Designing a Minibinder Against a DUF1488 Family Protein

How can a small helical protein grip a surface that mixes acidic side chains, nonpolar patches and exposed backbone? Covering nonpolar groups is generally favorable, but each charge or backbone group taken out of water needs a new partner. This site, formed by helices and loops of a DUF1488 family protein from Hyphomicrobiales, poses that problem for an 88-residue minibinder.

Target sequence: MPLEAIDCEVVREMNGFSFAMRVAGTQQTVRVFVADDALEADDQAEEEELRSQFESDRGALEAVASEKYCRGRVAADGVVAISLSDVTRFIE

Starting binder: SPEEKRQRRYARRFRLLAAQLRQTKSPKRKVEFLRQIYELLEEVRKDDPEFFKGFLSDAQWDFLESAQEEYAGEEEFDFAELRRRYAQ

Predicted complex (target, then binder):
Amino acid sequence: MPLEAIDCEVVREMNGFSFAMRVAGTQQTVRVFVADDALEADDQAEEEELRSQFESDRGALEAVASEKYCRGRVAADGVVAISLSDVTRFIE
Amino acid sequence: SPEEKRQRRYARRFRLLAAQLRQTKSPKRKVEFLRQIYELLEEVRKDDPEFFKGFLSDAQWDFLESAQEEYAGEEEFDFAELRRRYAQ
């Protein structure tokens, strides 16, 4: 079951951004967390730059989250976490 | 290192385009993402030819060639030719 984008608040966390996506065909939502290291930014980037990079890549990051969810790659707490390895390595 | 950062950015750009290619159900958008992937591959090849040789696995090349045959067979770019000429 893929994830679909919804209009929800993107929350700044300590080292990333979190937001909700909907499980297709249901009313259930899943938290997605995108780590700062998954964004294309300098080591010294401030939150505003990181948020701009997140918004620029949001659609692609949502696609990656949906792929991870469909493969059952969900953290123990139910979060779909996206880190550097998820955006630089491929799962066929 | 600056070289490793550049290579990581290329890998990231490819991964994100590939995810969008797989997600969209619109044939028109699949062609556009395939074209953007081709342009990225040309950029990597021209910038760092040695890195380009191992940039994609055989499975990733097979995926692109199959997608092109299914959706973009009449386009001017050719993944199989790019692979044969520069990634062997």

All structures and binding effects described here come from computation, with no measurement behind them. Each mutant is made from the working design, the best binder up to that point, and is compared with it.

1. A11S+Q23L changes the binder's first helix, where Ala11 grazes target Val87, Thr88 and Phe90, and Gln23 rests against target Ala63. Carrying these substitutions, the binder is predicted to bind far worse than the starting design, which is kept. No reliable bound structure emerges, so contacts cannot show whether the added hydroxyl or the replaced amide is responsible.

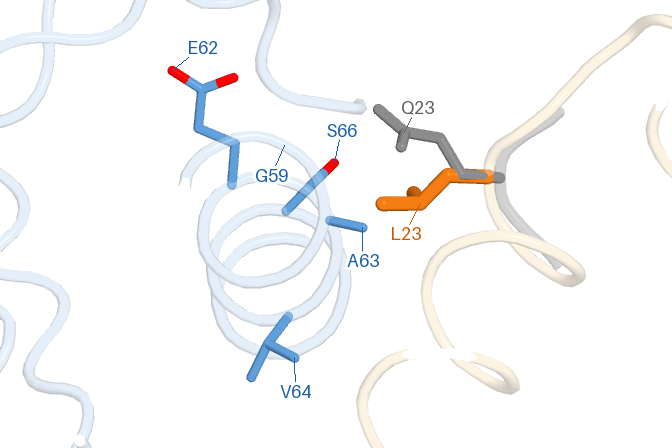
Q23L, overlaid on the earlier design's pose near target Gly59, Glu62, Ala63, Val64 and Ser66, with the old side chain gray, the new one orange and target residues blue. Only one of the repeated predictions is pictured each time, with dashes for its possible hydrogen bonds; some don't hold up in repeat predictions, and the text doesn't count them.

2. A59I+Q60E changes the binder's fourth helix. Ala59 just reaches target Glu92, and Gln60 lies against target Phe90. Following these substitutions, the binder is expected to bind more tightly, and both enter the working design. Ile59 now brushes target Phe90, Glu60 stays against that ring, and binder Arg22 gains a hydrogen bond to the backbone of target Ile91. The pair may seat the target's C-terminal loop better, though neither substitution can be credited alone.

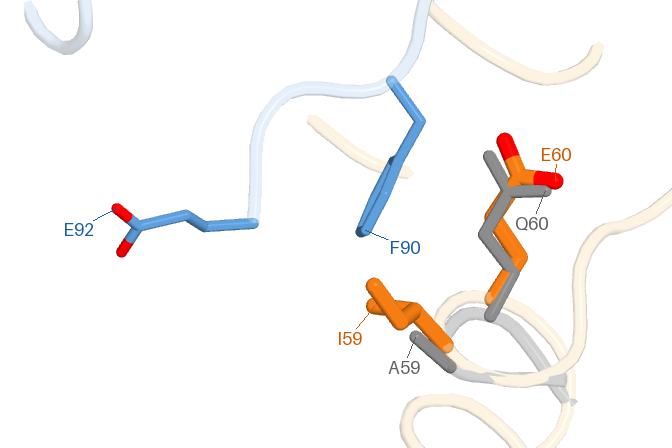
A59I+Q60E beside target Phe90 and Glu92.

3. R13A+R22D replaces two binder arginines. Arg13 has no lasting contact with the target, whereas Arg22 forms a salt bridge with target Glu67, lies against Phe90, hydrogen-bonds to the Ile91 backbone and sits near the like-charged Arg71. The pair is likely a large setback for predicted binding and is dropped. Ala13 makes no steady contact either, and binder Arg15 gains packing with target Phe90. Asp22 loses the arginine's interactions and faces target Glu67, so attraction turned to repulsion is the probable cause.

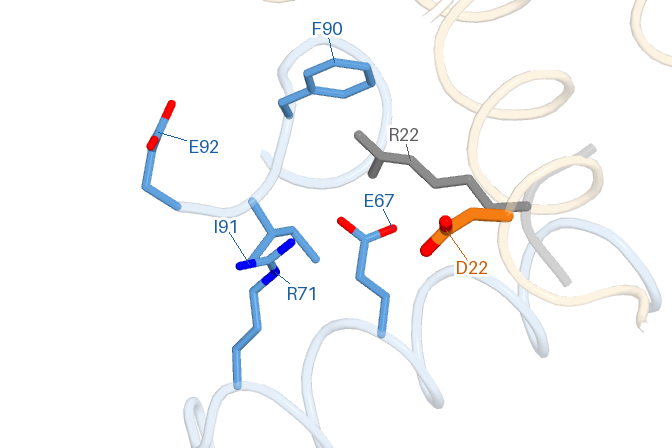
R22D among target Glu67, Arg71, Phe90, Ile91 and Glu92.

4. A11R+R15N alters adjacent turns of the first helix. Binder Ala11 now rests on target Thr88, while Arg15 forms a salt bridge with target Glu67, touches Val87 and hydrogen-bonds to the backbone of Asp86 and Arg89. With the pair in place, the target is predicted to be engaged better, and this mutant becomes the working design. Arg11 spans target Thr88 and Phe90. Asn15 gives up the salt bridge but hydrogen-bonds to the target backbone at Val87 and Arg89. Binder Glu60 now packs against target Ile91 and bonds to its backbone as Arg22 ceases to, while binder Gln20 reaches target Gly59. Binder Ala18 and Arg22 leave target Phe90. Together, the short amide and the long arginine plausibly fit the loop better.

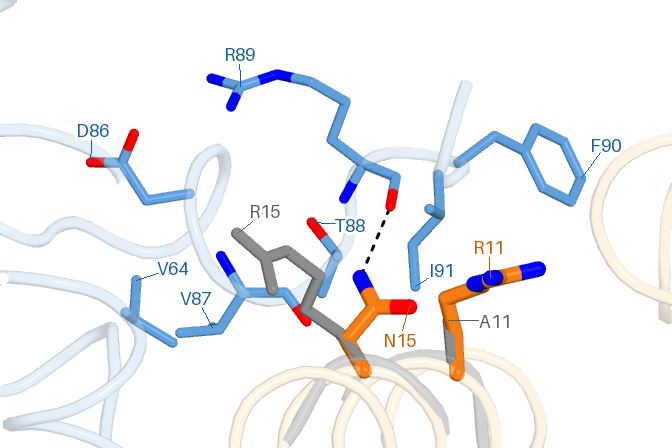
A11R+R15N with target Val64 and the stretch from Asp86 to Ile91.

5. R11K+F14I replaces binder Arg11, which lies across target Thr88 and Phe90, and Phe14, which skims target Ile91. Our calculations indicate that the pair strongly disfavors complex formation, so it is set aside. Lys11 holds no steady contact. Binder Ile14 and Asn15 pick up contacts with target Phe90, but Glu60 loses its hydrogen bond to target Ile91. Positive charge alone may be insufficient at position 11, since lysine lacks arginine's flat guanidinium group.

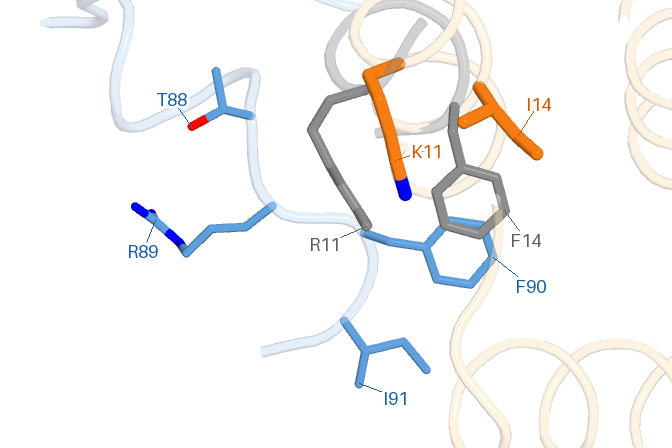
R11K+F14I beside target Thr88, Arg89, Phe90 and Ile91.

6. R13D+L16E puts two acids into the first helix. Binder Arg13 only grazes target Glu40, while Leu16 nestles among target Asp57, Ala60 and Val87. Relative to the working design, predicted binding deteriorates sharply, and the mutant is discarded. No dependable pose is available, but a carboxylate at position 16 would presumably be repelled by target Asp57 and poorly solvated beside its nonpolar neighbors. Asp13 might add repulsion from target Glu40.

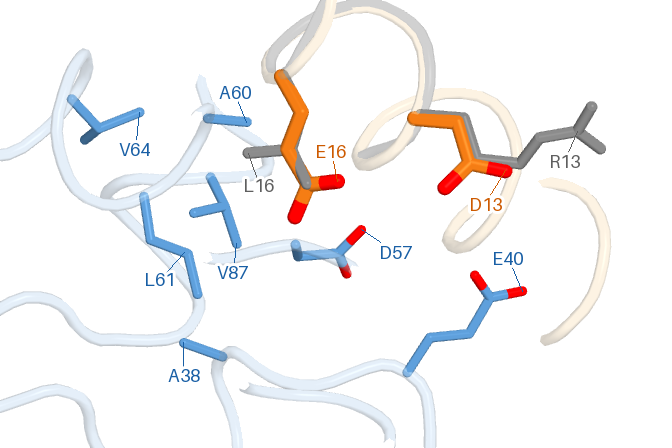
R13D+L16E, overlaid on the earlier design's pose near target Glu40, Asp57, Ala60 and Val87.

7. R11A+N15Q restores an alanine and lengthens an amide. Binder Arg11 covers target Thr88 and Phe90, and Asn15 bonds to the target backbone at Val87 and Arg89. Carrying this pair, the binder is predicted to bind far worse than the working design, which stands. Ala11 scarcely reaches target Val87. Gln15 spreads along the loop and bonds to the backbone of target Phe90 instead, while binder Glu60 lets go of target Ile91. The broader contact may come with a less favorable alignment of the loop.

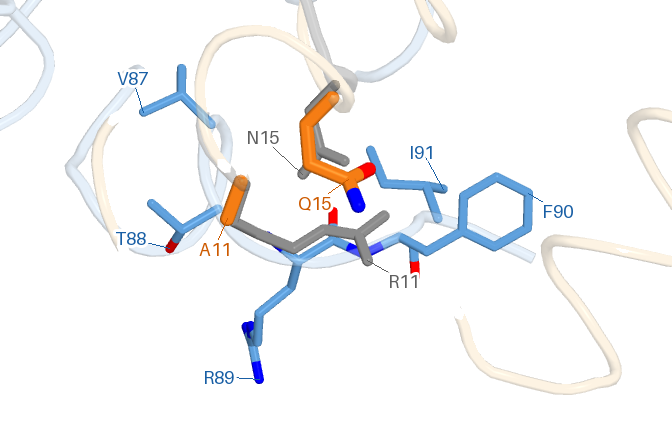
R11A+N15Q along the target stretch from Val87 to Ile91.

8. R12L+N15S changes binder Arg12, which forms salt bridges with target Glu40 and Asp57, hydrogen-bonds to the Ala38 backbone and lies against Leu39, Glu40 and Val87. Binder Asn15 bonds to the backbone of target Val87 and Arg89. Following these substitutions, the binder is expected to bind much less tightly, and neither is kept. The complex cannot be modelled with confidence. Leucine can supply none of arginine's polar interactions, a likely cost, and serine may be too short to replace asparagine.

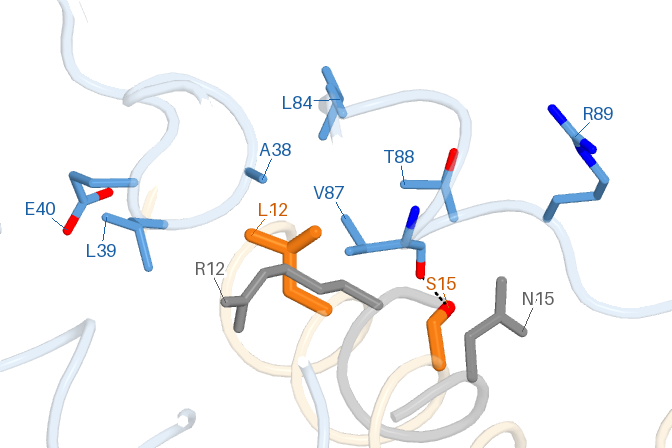
R12L+N15S near target Ala38, Leu39, Glu40, Val87 and Arg89.

9. N15K+E60Y involves both contacting helices. Binder Asn15 hydrogen-bonds to the target backbone at Val87 and Arg89, and Glu60 does so at target Ile91. By prediction, the pair is likely a major setback, and it is not adopted. The binder's placement is too uncertain to assign new contacts. A flexible amine and a bulky phenol may each be unable to reproduce the earlier hydrogen-bond geometry.

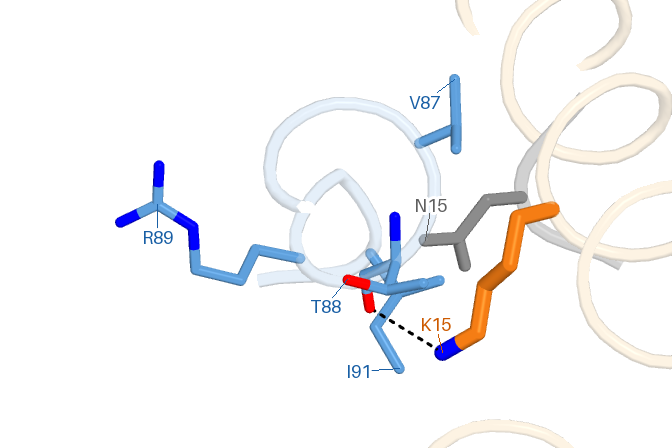
N15K beside target Val87, Thr88, Arg89 and Ile91.

10. N15Q+Q23D exchanges binder Asn15, the backbone partner of target Val87 and Arg89, and Gln23, which leans on target Ala63. With these substitutions in place, modelled engagement of the target is far worse, and the working design is retained. No trustworthy pose results. Glutamine may overreach at position 15, and Asp23 brings negative charge toward an already acidic target helix, but the effects cannot be separated.

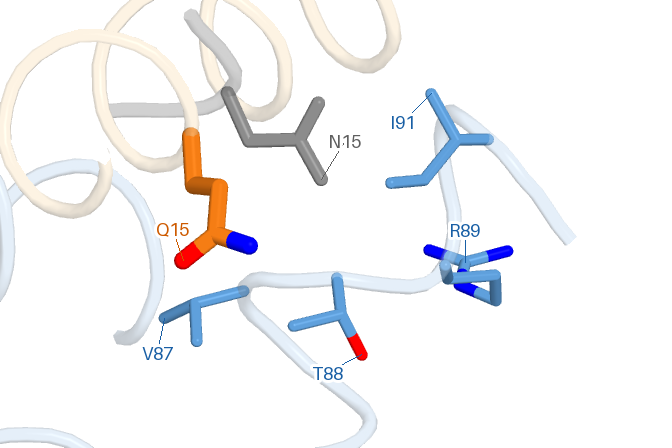
N15Q beside target Val87, Thr88, Arg89 and Ile91.

11. R12K+F14L keeps each side chain in its chemical class. Binder Arg12 bridges target Glu40 and Asp57 and bonds to the Ala38 backbone, while Phe14 lightly touches target Ile91. Our calculations indicate that the pair greatly disfavors complex formation, and it is dropped. Without a credible bound structure the explanation is tentative: lysine's single amine probably cannot span the partners that a guanidinium reaches. Losing the ring at position 14 may also contribute.

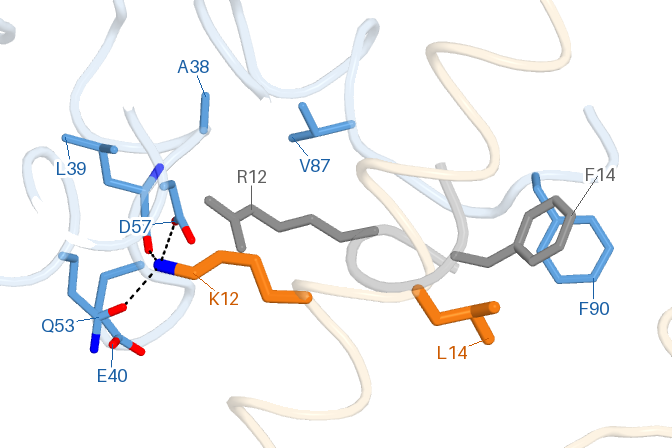
R12K+F14L with target Ala38, Glu40, Asp57, Val87 and Phe90.

12. R9M+R11Y replaces binder Arg9, which lies against target Glu40, and Arg11, which lies against target Thr88 and Phe90. Relative to the working design, computed binding deteriorates, and the pair is left behind. Met9 and Tyr11 both preserve the old packing, and binder Phe14 and Asp58 gain contact with target Phe90, but Glu60 disengages from target Ile91. That loss, or the removal of positive charge facing an acidic target, may explain the decline.

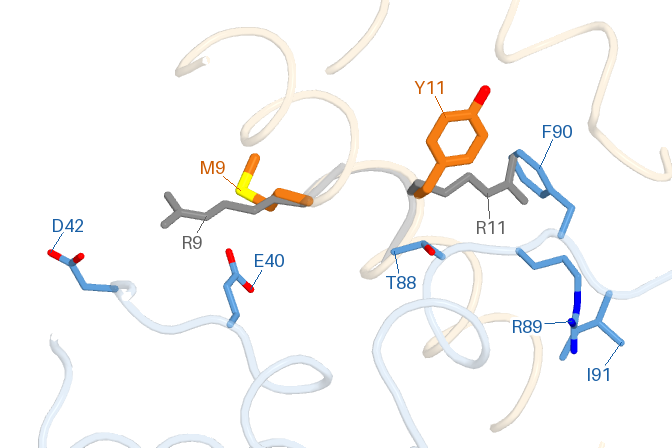
R9M+R11Y near target Glu40, Asp42, Thr88 and Phe90.

13. R11H+F14M alters binder Arg11, in contact with target Thr88 and Phe90, and Phe14, at the edge of target Ile91. Carrying these substitutions, the binder is predicted to bind far worse, so the working design stays. His11 finds no steady partner, and Met14 settles on target Phe90. Binder Asn15 trades its backbone bond at target Arg89 for one at Thr88, and Glu60 loses its bond to target Ile91. Histidine may lack the reach to hold the loop in its previous position.

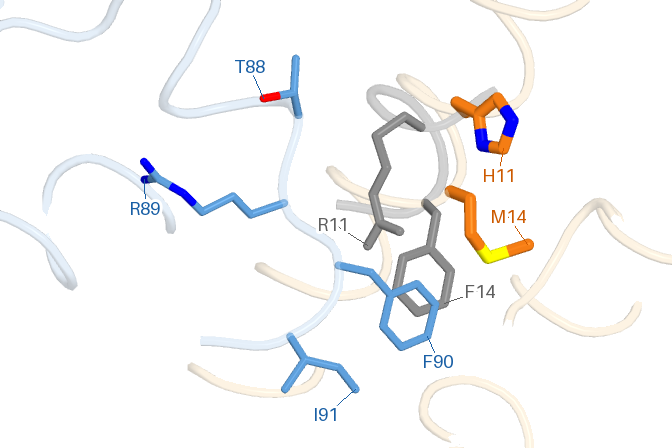
R11H+F14M beside target Thr88, Arg89, Phe90 and Ile91.

14. F55M+E60A changes Phe55, a binder loop residue that brushes target Phe90, and Glu60, which packs against target Ile91 and bonds to its backbone. Following this change, the binder is expected to bind much less tightly, and the mutant is set aside. Binder Met55 and Asn15 press against target Phe90, while Ala60 touches target Glu92. A methyl side chain cannot hydrogen-bond, which suggests that the lost bond matters, although replacing Phe55 could also disturb the binder's own packing.

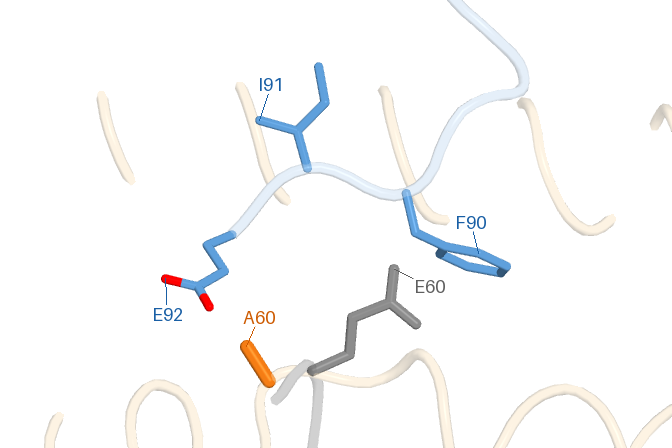
E60A beside target Phe90, Ile91 and Glu92.

15. R11Y+F14A adds one aromatic ring and removes another. Binder Arg11 rests on target Thr88 and Phe90, and Phe14 grazes target Ile91. The pair is likely a large setback in computed binding and is not kept. Tyr11 contacts only target Thr88, Ala14 meets target Phe90, and binder Asn15 adds a backbone bond at target Asp86, but Glu60 again loses its bond to target Ile91. Mutant 12 also carries Tyr11 and suffers less, hinting that Phe14 matters more than its slight contact suggests, though those mutants differ at position 9 too.

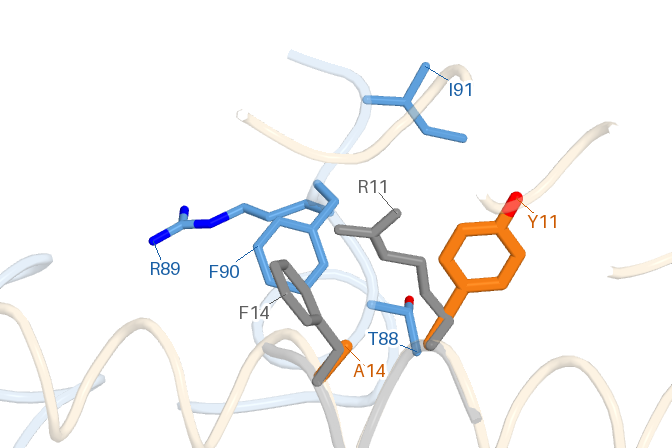
R11Y+F14A beside target Thr88, Arg89, Phe90 and Ile91.

16. L16F+Q23E replaces binder Leu16, seated among target Asp57, Ala60 and Val87, and Gln23, which touches target Ala63. With the pair in place, the target is predicted to be engaged far worse, and the working design is unchanged. No convincing arrangement of the complex is found. Phenylalanine may be too bulky for leucine's niche, and Glu23 may be repelled by nearby target acids.

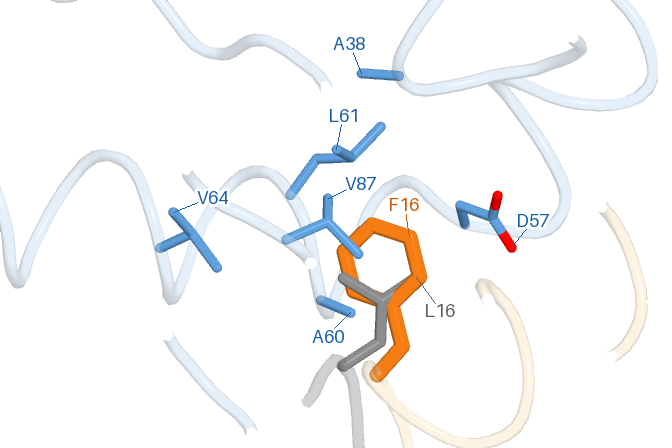
L16F among target Asp57, Ala60, Leu61, Val64 and Val87.

17. R12L+F55T replaces binder Arg12, the salt-bridge partner of target Glu40 and Asp57, and Phe55, which just reaches target Phe90. Our calculations indicate that the pair strongly disfavors complex formation, and it is discarded. As in mutants 8 and 11, no reliable pose remains. Loss of Arg12 is the common factor and the probable cause, although it is never tested alone.

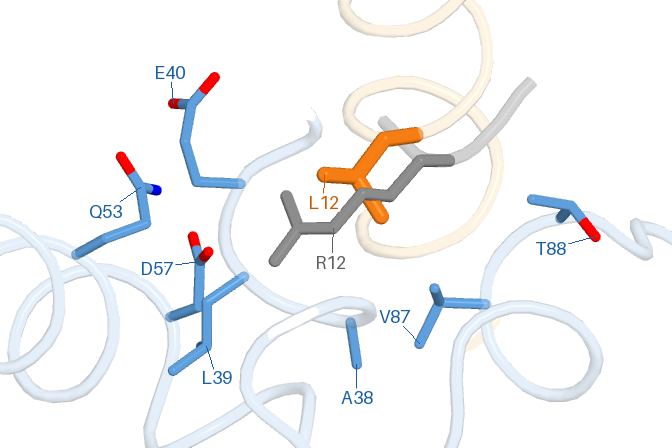
R12L among target Ala38, Leu39, Glu40, Asp57 and Val87.

The best design overall is mutant 4, which carries A11R+R15N+A59I+Q60E. It is predicted to bind far better than the starting design, and its interface is modelled with confidence.

Final binder: SPEEKRQRRYRRRFNLLAAQLRQTKSPKRKVEFLRQIYELLEEVRKDDPEFFKGFLSDIEWDFLESAQEEYAGEEEFDFAELRRRYAQ

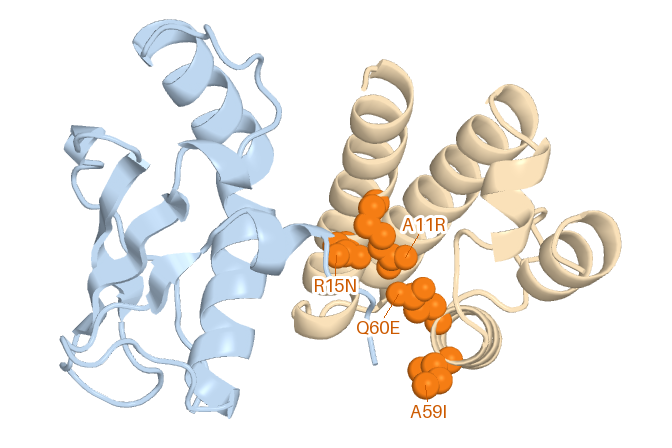
The whole final complex, with the target pale blue, the binder pale orange and the side chains that differ from the start shown as orange spheres.

The predictions favor a binder whose first helix matches the target's mixed chemistry turn by turn. Arginine at position 12 joins target Glu40, Asp57 and the Ala38 backbone, and arginine at 22 pairs with target Glu67. Between them, leucine at 16 supplies a medium-sized nonpolar group against target Ala60 and Val87. Neutral glutamines at 20 and 23 cover the small target residues Gly59, Ala60 and Ala63.

Along the target's C-terminal stretch, the predictions favor a long arginine at binder position 11, a short asparagine at 15 to bond to the backbone, and isoleucine and glutamate at 59 and 60, with Phe14 and Phe55 retained. Because the substitutions come in pairs, these individual preferences remain inferences.

The predictions argue against acids at binder positions 16, 22 and 23, and against assuming that lysine can replace arginine or glutamine can replace asparagine. Extra packing against target Phe90 is also a poor guide. Every mutant of the final design with a reliable pose gains some, yet loses the hydrogen bond from binder Glu60 to target Ile91 and is predicted to bind worse.